User: The target is an HTH TetR-type domain-containing protein, or possibly one domain of it. What is the binding site like?

Advisor: It is a mostly helical surface that mixes charged and hydrophobic side chains. All structures and outcomes here are computed predictions, not experimental measurements.

User: The target sequence is: MSTPPLRKDAARNWRHIVEIARQYVDDGKSLQLNDVARTASIGVATVYRHFPTPEALLETVALPTIEKLLRRAEHALAEDDPWMALREFLAAVIEVLLTDPAVPPVFAAATDTLEHTGDLKRRLATAFAELLARAHAAGVIDSGVTESDMTPLMCGIAYAANIQSALDPTERATLGLRYLDLLLTGLHRP

The starting binder, a nanobody, is: EVQLVESGGGVVQPGGSLRLSCAASGDSLIYIFVYWYRQAAGIERELIASIDYDDDTYYVDSVKGRFTISRDNSENTMYLQMNSLRAEDTGLYYCASYAYNEETPRKLRGYWGQGTLVTVSS

The predicted pose of the binder on its target:
């Protein structure tokens, strides 16, 4: 016996559970732990040991995308032009909300199941606050616009693009970016 | 109880290569994210590379194309291959991770190493 084979088996099961959950979410299927266990051919008790709730599993599926969004936010913070920096971040947010169906429910949830989810959300909020503060300091955005205005506006844009049921996710993202640019035209003070 | 342990640091000439290793001790981990940070003298610690459980990677511009983050699926060891090393790469290199412990899978926790020194000098 050795510890590595047991770790390898558990990690493989974990990855397979997450892989199946990703498929369910991408297909618009309800994420139920018993159904995931059946599809993965893994015992229900094993799935519950890794993921005690569907919310924990959904957050796990969404974490890589949310992490990548944070890296895009950090890239935007390195942009010297405060207007372009802000637009870069907001465009990344819209794109993610419209192309990864695991992400919107995680942001809509009243509470986070995983501590890392909360950490990523807070860091994204901090990055946004800094980008918006730079735009205000440079006088390139409407002086009345606040962080608390922008969050529901982003959600509204994502919602508006999503009600276009005939569009695929790429087409919805393109539409959402067009809506974003319409909004930003009204806020921009060049 | 689980700790990350870095190794593979040392002195190397400009243009040379090093491979850093990072391994968990104690309980088994399922890595969600693995990070390499660098801290040069007089500078704040900076993230330089990361990899997730799907092997998607991120690199800061200063190391992109020269450094490669990877992991060994069989041994739960993470690596940073550093090629074309420059004097400005000198610093203390830290491994960090957000991971599940098999004993407490619903608690995603942060784990940190103590650092390994890389010196690039002629």
């Amino acid at each position: 016996m050795s510890t590595p084979p047991l770790r390898k088996d558990a990690a493989r099961n974990w990855r397979h559970i997450v892989e199946i959950a990703r498929q369910y979410v991408d297909d618009g299927k309800s994420l139920q732990l018993n159904d995931v266990a059946r599809t993965a051919s893994i015992g229900v008790a094993t799935v519950y040991r890794h993921f005690p709730t569907p919310e924990a599993l959904l957050e796990t599926v969404a974490l890589p995308t949310i992490e990548k969004l944070l890296r895009r936010a950090e890239h935007a913070l390195a942009e010297d032009d405060p207007w372009m920096a802000l637009r870069e971040f907001l465009a990344a947010v819209i794109e993610v909300l419209l192309t990864d169906p695991a992400v919107p429910p995680v942001f809509a949830a009243a509470t986070d199941t995983l501590e890392h989810t909360g950490d990523l959300k807070r860091r994204l909020a901090t990055a946004f606050a800094e980008l918006l503060a730079r735009a205000h300091a440079a006088g390139v955005i409407d002086s009345g616009v606040t962080e608390s205005d922008m969050t529901p506006l982003m959600c509204g844009i994502a919602y508006a693009a999503n009600i276009q049921s005939a569009l695929d996710p790429t087409e919805r993202a393109t539409l959402g970016l067009r809506y974003l640019d319409l909004l930003l035209t009204g806020l921009h003070r060049p | 109880e689980v700790q990350l342990v870095e190794s593979g640091g040392g002195v190397v000439q400009p243009g040379g290569s090093l491979r850093l290793s990072c391994a968990a001790s104690g309980d088994s981990l399922i890595y969600i994210f693995v990070y390499w940070y660098r801290q040069a003298a007089g500078i704040e610690r900076e993230l330089i590379a990361s990899i997730d459980y799907d092997d998607d990677t991120y690199y800061v511009d200063s190391v992109k194309g020269r450094f490669t983050i990877s992991r060994d699926n069989s041994e739960n060891t993470m690596y940073l291959q550093m090629n074309s090393l420059r004097a400005e790469d000198t610093g203390l290199y830290y491994c960090a991770s957000y991971a599940y412990n098999e004993e407490t899978p619903r608690k995603l926790r942060g784990y940190w190493g103590q650092g390994t020194l890389v010196t690039v000098s002629s």

Numbering runs sequentially along each chain. Binder Ser28 in CDR1 rests against target Arg7. After Ser28Asp, how well does the nanobody bind?

Advisor: Probably about as well as before. Asp28 keeps the contact and adds a salt bridge to Arg7, but the pairing brings no clear predicted benefit. The starting design remains the current lead.

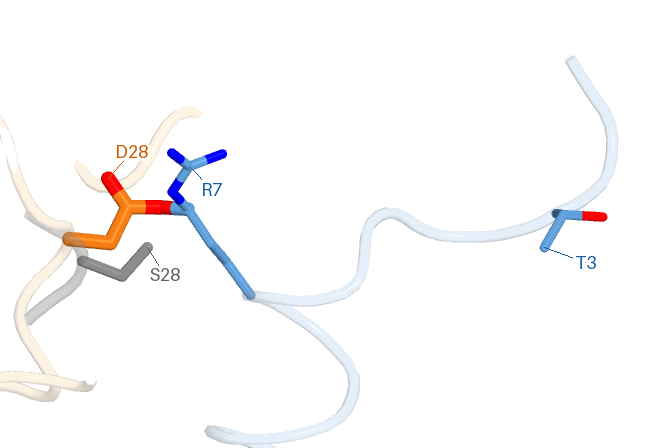
Ser28Asp near target Thr3 and Arg7, with the old side chain gray, the new one orange and target residues blue. Each close-up shows one of several predicted models, with close polar atoms joined by dashes; the description keeps to bonds found in a majority of the models.

User: Binder Arg106 in CDR3 touches target Pro52. Is Arg106Ser worth pursuing for binding?

Advisor: Yes, it is predicted to bind far better and becomes the current lead. Ser106 still touches Pro52. Binder Leu108 gains target Leu114, while binder Ile30 trades target Trp14 for Ala10. Removing a long, positive side chain near target Arg49 may relieve crowding or repulsion.

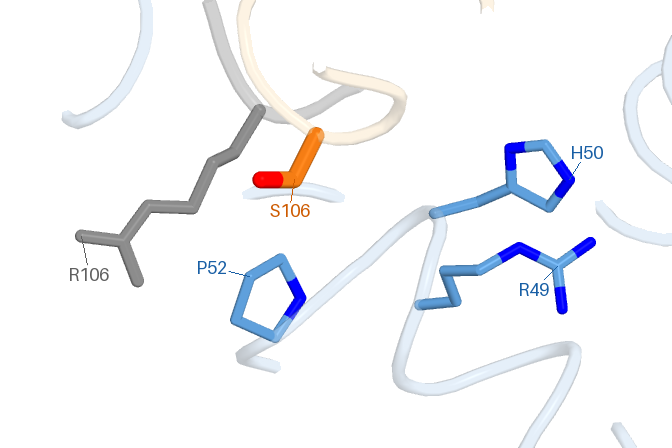
Arg106Ser with target Arg49, His50 and Pro52.

User: Binder Asp52 in CDR2 only grazes target Pro64. How does Asp52Phe alter the interaction?

Advisor: The predicted interaction is greatly diminished, so Asp52 stays. The variant has no reliable pose from which to read contacts, though the ring may be too bulky for this spot.

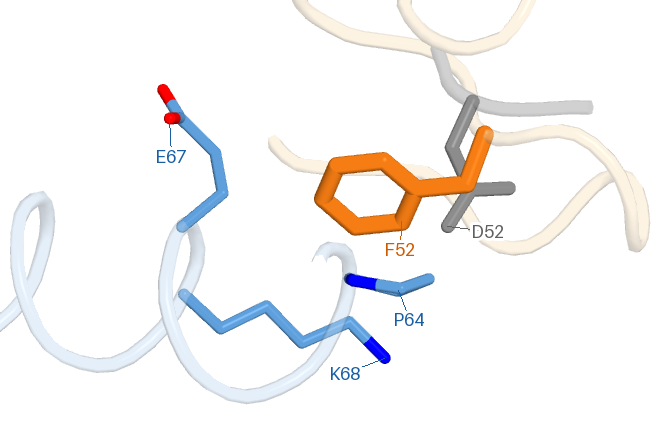
Asp52Phe with target Pro64, Glu67 and Lys68.

User: Binder Tyr35 in CDR1 lies against target Glu67 and hydrogen-bonds to it and to His116. How is binding after Tyr35Asn?

Advisor: Probably far weaker, and no dependable pose emerges. Asparagine can form hydrogen bonds, but it is likely too short to reach the same partners and has no ring to pack with.

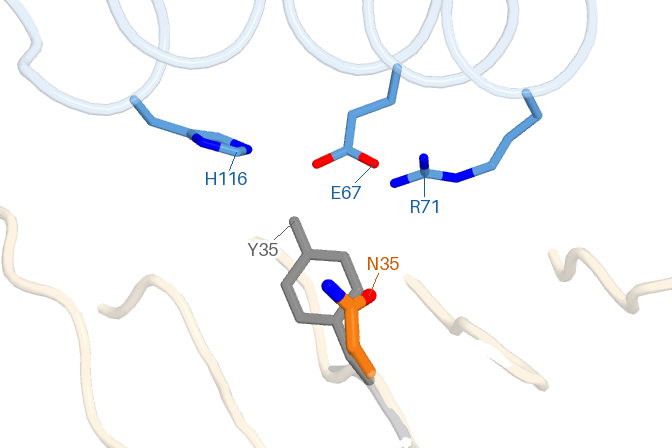
Tyr35Asn, laid onto the current lead's pose, with target Glu67, Arg71 and His116.

User: Is Tyr35Lys, at that same contact with Glu67 and His116, worth pursuing?

Advisor: No, it is expected to bind far worse. Its placement is uncertain, so contacts cannot explain the result. A charge opposite to that of Glu67 seems not to make up for losing the tyrosine.

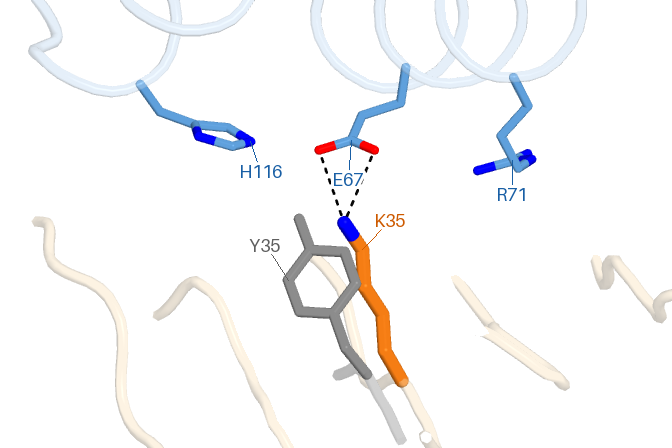
Tyr35Lys with target Glu67, Arg71 and His116.

User: Binder Tyr58 in CDR2 leans on target Arg71. What does Tyr58Ala do to the interaction?

Advisor: It sharply weakens the modelled interaction. Ala58 hardly reaches Arg71, and binder Leu108 loses target Leu114, although some contacts form elsewhere. A methyl group probably cannot replace the broad face that a ring offers to arginine.

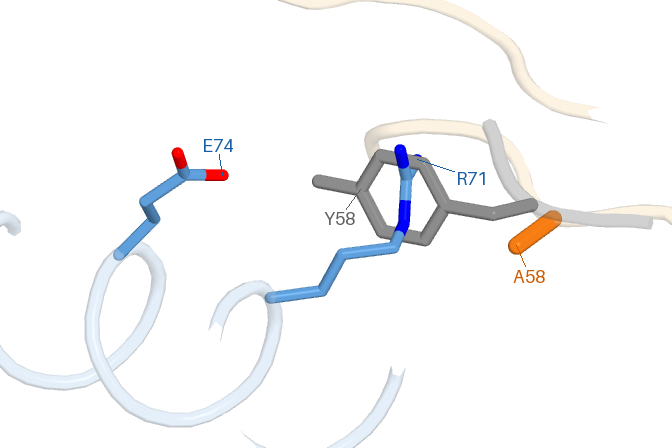
Tyr58Ala with target Arg71 and Glu74.

User: The current lead's Ser106 touches target Pro52. How well does it bind after Ser106Thr?

Advisor: Probably less well, so serine stays. Thr106 contacts target Arg49 instead of Pro52, and new hydrogen bonds elsewhere, to target Arg7 and the Val61 backbone, do not compensate. With both arginine and threonine behind serine, this position seems to prefer a small, unbranched side chain.

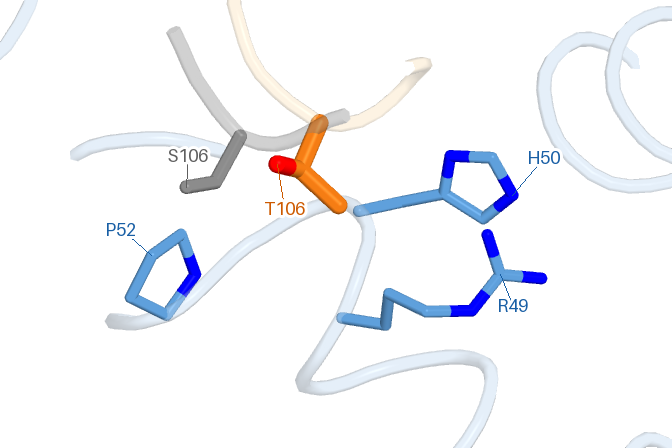
Ser106Thr with target Arg49, His50 and Pro52.

User: Binder Tyr98 in CDR3 sits against target His116. Is Tyr98Pro worth pursuing?

Advisor: No, predicted binding is far worse. Pro98 still meets His116, but binder Phe33 loses target Leu63 and His116. Proline removes the aromatic ring and constrains the backbone, and either change could disturb the neighboring packing.

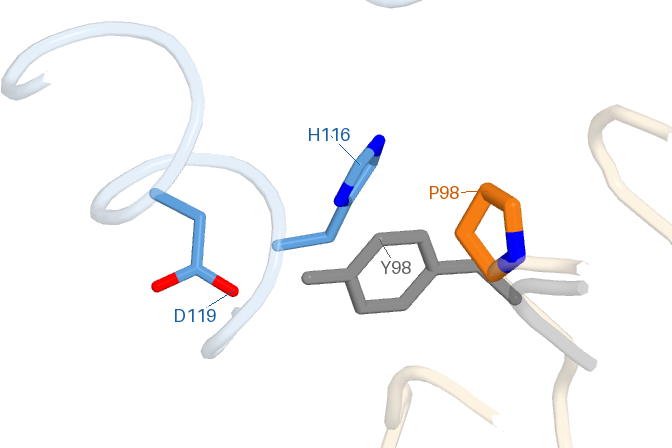
Tyr98Pro with target His116 and Asp119.

User: Binder Asp54 in CDR2 has no consistent contact with the target. How does Asp54Asn alter the interaction?

Advisor: The predicted interaction is enhanced, and this substitution joins Arg106Ser in the current lead. Asn54 just brushes target Pro64, and binder Ile30 regains target Trp14. Removing one charge from a loop crowded with aspartates may help it settle against the target.

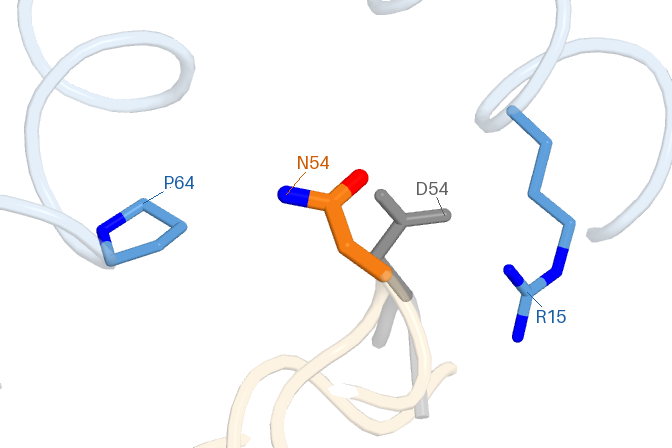
Asp54Asn with target Arg15 and Pro64.

User: Binder Ser28 now both touches and hydrogen-bonds to target Arg7. How is binding after Ser28Gln?

Advisor: Probably weaker. Gln28 keeps both interactions with Arg7. Farther away, binder Pro105 loses target Arg49, while binder Tyr35 and Tyr100 gain hydrogen bonds to target His116 and His50, respectively. These contacts do not readily explain the decline.

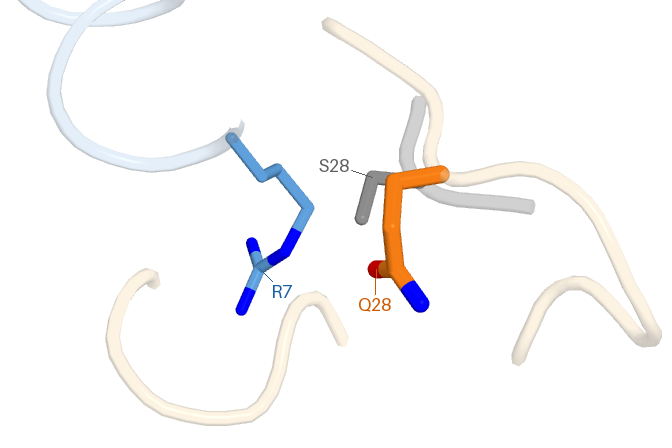
Ser28Gln with target Arg7.

User: In the current lead, Tyr35 lies against target Glu67 and hydrogen-bonds to it. Is Tyr35Arg worth pursuing?

Advisor: No, it is computed to bind far worse. Arg35 forms a salt bridge with Glu67 but also brings its positive charge close to target Arg71. That repulsion and the lost ring packing plausibly outweigh the new pairing.

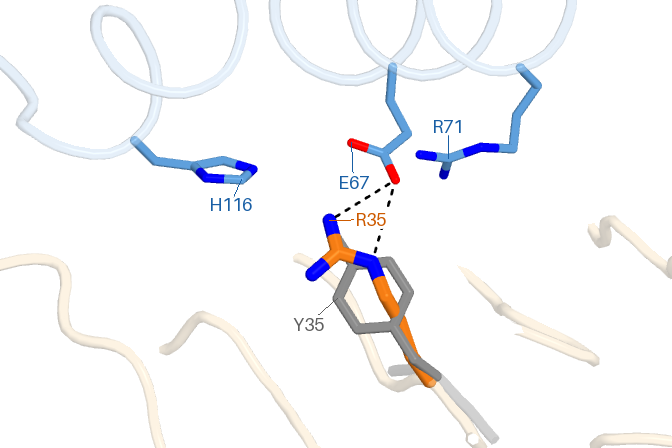
Tyr35Arg with target Glu67, Arg71 and His116.

User: Binder Phe33 in CDR1 contacts target Leu63, Pro64, Glu67 and His116. What effect does Phe33Ile have?

Advisor: It leaves predicted binding about the same, and the current lead keeps Phe33. Of those partners, Ile33 retains only Glu67, while binder Tyr100 gains a hydrogen bond to target Thr60. Either that bond compensates or the ring contributes less than its contacts suggest.

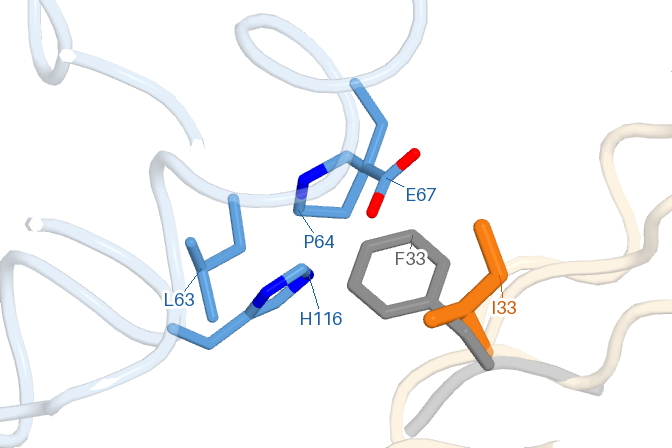
Phe33Ile with target Leu63, Pro64, Glu67 and His116.

User: Binder Lys107 in CDR3 makes no lasting target contact. After Lys107Pro, how well does the nanobody bind?

Advisor: Probably better, making this variant the current lead. Pro107 settles against target Pro52, and the pose shifts. Binder Asp55 gains a salt bridge to target Arg15, and binder Tyr35 and Tyr53 add hydrogen bonds to target His116 and the Val61 backbone, respectively. Binder Ile30 loses target Trp14, and binder Pro105 loses target Arg49. Proline may help both by adding a nonpolar contact and by stiffening the loop in a suitable shape.

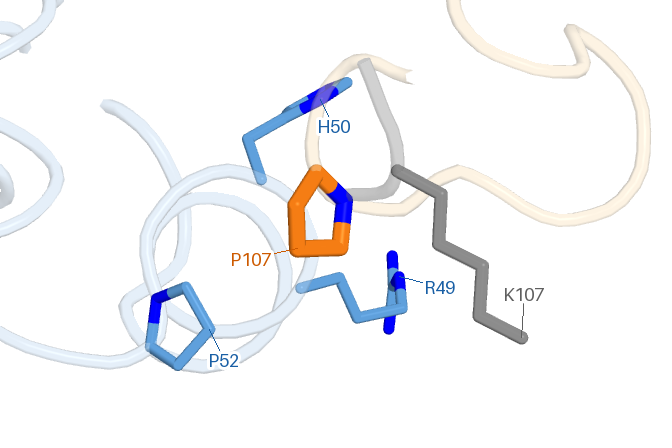
Lys107Pro with target Arg49, His50 and Pro52.

User: Binder Asn54 now skims target Arg15 and Pro64. Is Asn54Leu worth pursuing?

Advisor: Not for binding, which is predicted to be about unchanged, so Asn54 stays. Leu54 makes fuller contact with Pro64. That two such different neutral residues fare alike suggests the earlier gain comes mainly from removing aspartate's charge.

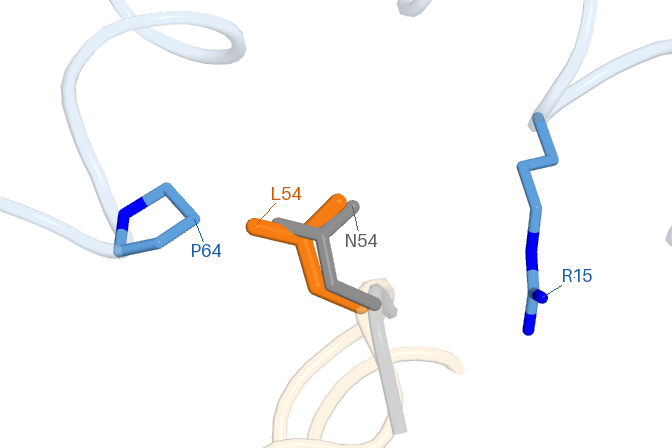
Asn54Leu with target Arg15 and Pro64.

User: Binder Tyr58 still leans on target Arg71. How does Tyr58Lys alter the interaction?

Advisor: The modelled interaction is greatly diminished. Lys58 still touches Arg71, which gains a hydrogen bond from binder Ser50, but binder Asp56 loses its salt bridge to target Lys68. As with alanine, the missing ring is a likely cause, and a positive charge beside two basic target residues may add to the cost.

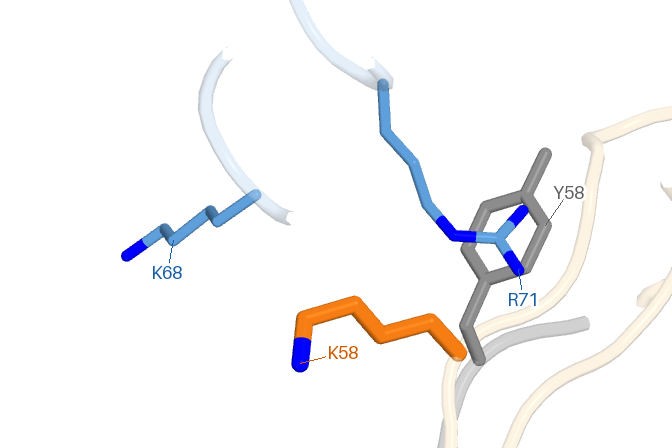
Tyr58Lys with target Lys68 and Arg71.

User: In the shifted pose, binder Tyr35 rests on target Glu67 and hydrogen-bonds to it and to His116. How is binding after Tyr35Lys in this setting?

Advisor: Probably far weaker. Lys35 forms a salt bridge with Glu67 but lacks tyrosine's packing and its bond to His116, and binder Glu102 loses target Arg7. Charge pairing again appears to be a poor substitute for a ring bearing a hydroxyl.

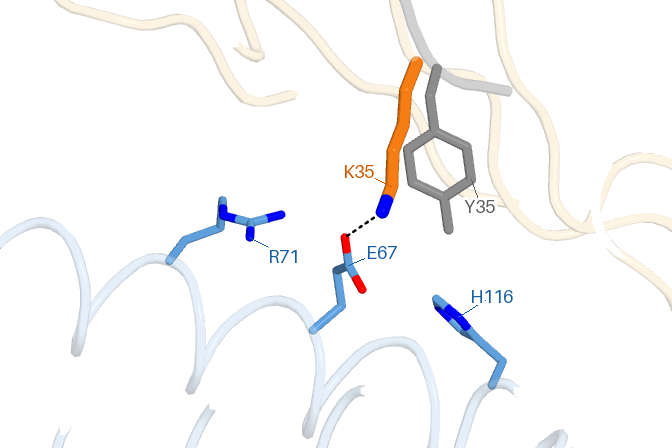
Tyr35Lys in the Pro107 design, with target Glu67, Arg71 and His116.

User: Which design ranks best overall?

Advisor: The one carrying Asp54Asn, Arg106Ser and Lys107Pro. It is predicted to bind far better than the start, and its interface is modelled with confidence.

Its sequence is: EVQLVESGGGVVQPGGSLRLSCAASGDSLIYIFVYWYRQAAGIERELIASIDYNDDTYYVDSVKGRFTISRDNSENTMYLQMNSLRAEDTGLYYCASYAYNEETPSPLRGYWGQGTLVTVSS

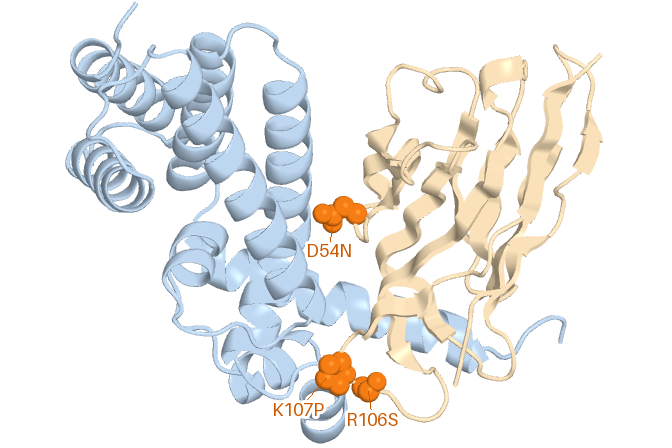
The final complex, with the target pale blue, the binder pale orange and the side chains that differ from the start as orange spheres.

User: What does this target want from a binder?

Advisor: The predictions favor tyrosines along its helices: binder Tyr35 at target Glu67 and His116, binder Tyr58 at target Arg71, and binder Tyr98 at target Glu115 and His116, though Tyr98 is compared only with proline. Binder Ile32, Tyr53, Tyr100 and Leu108 surround target Trp14, and binder Asp55, Asp56 and Glu102 pair with target Arg15, Lys68 and Arg7, respectively, but no variant tests those binder positions.

Near target Pro52, the predictions favor a small serine at binder position 106 and proline at 107. They also prefer a neutral residue at binder position 54, and they tolerate isoleucine at 33 and aspartate at 28.

On the binder, they argue against a bulky ring at 52, proline at 98, glutamine at 28, arginine or threonine at 106, and short or positive side chains at 35 and 58, even where a new salt bridge forms.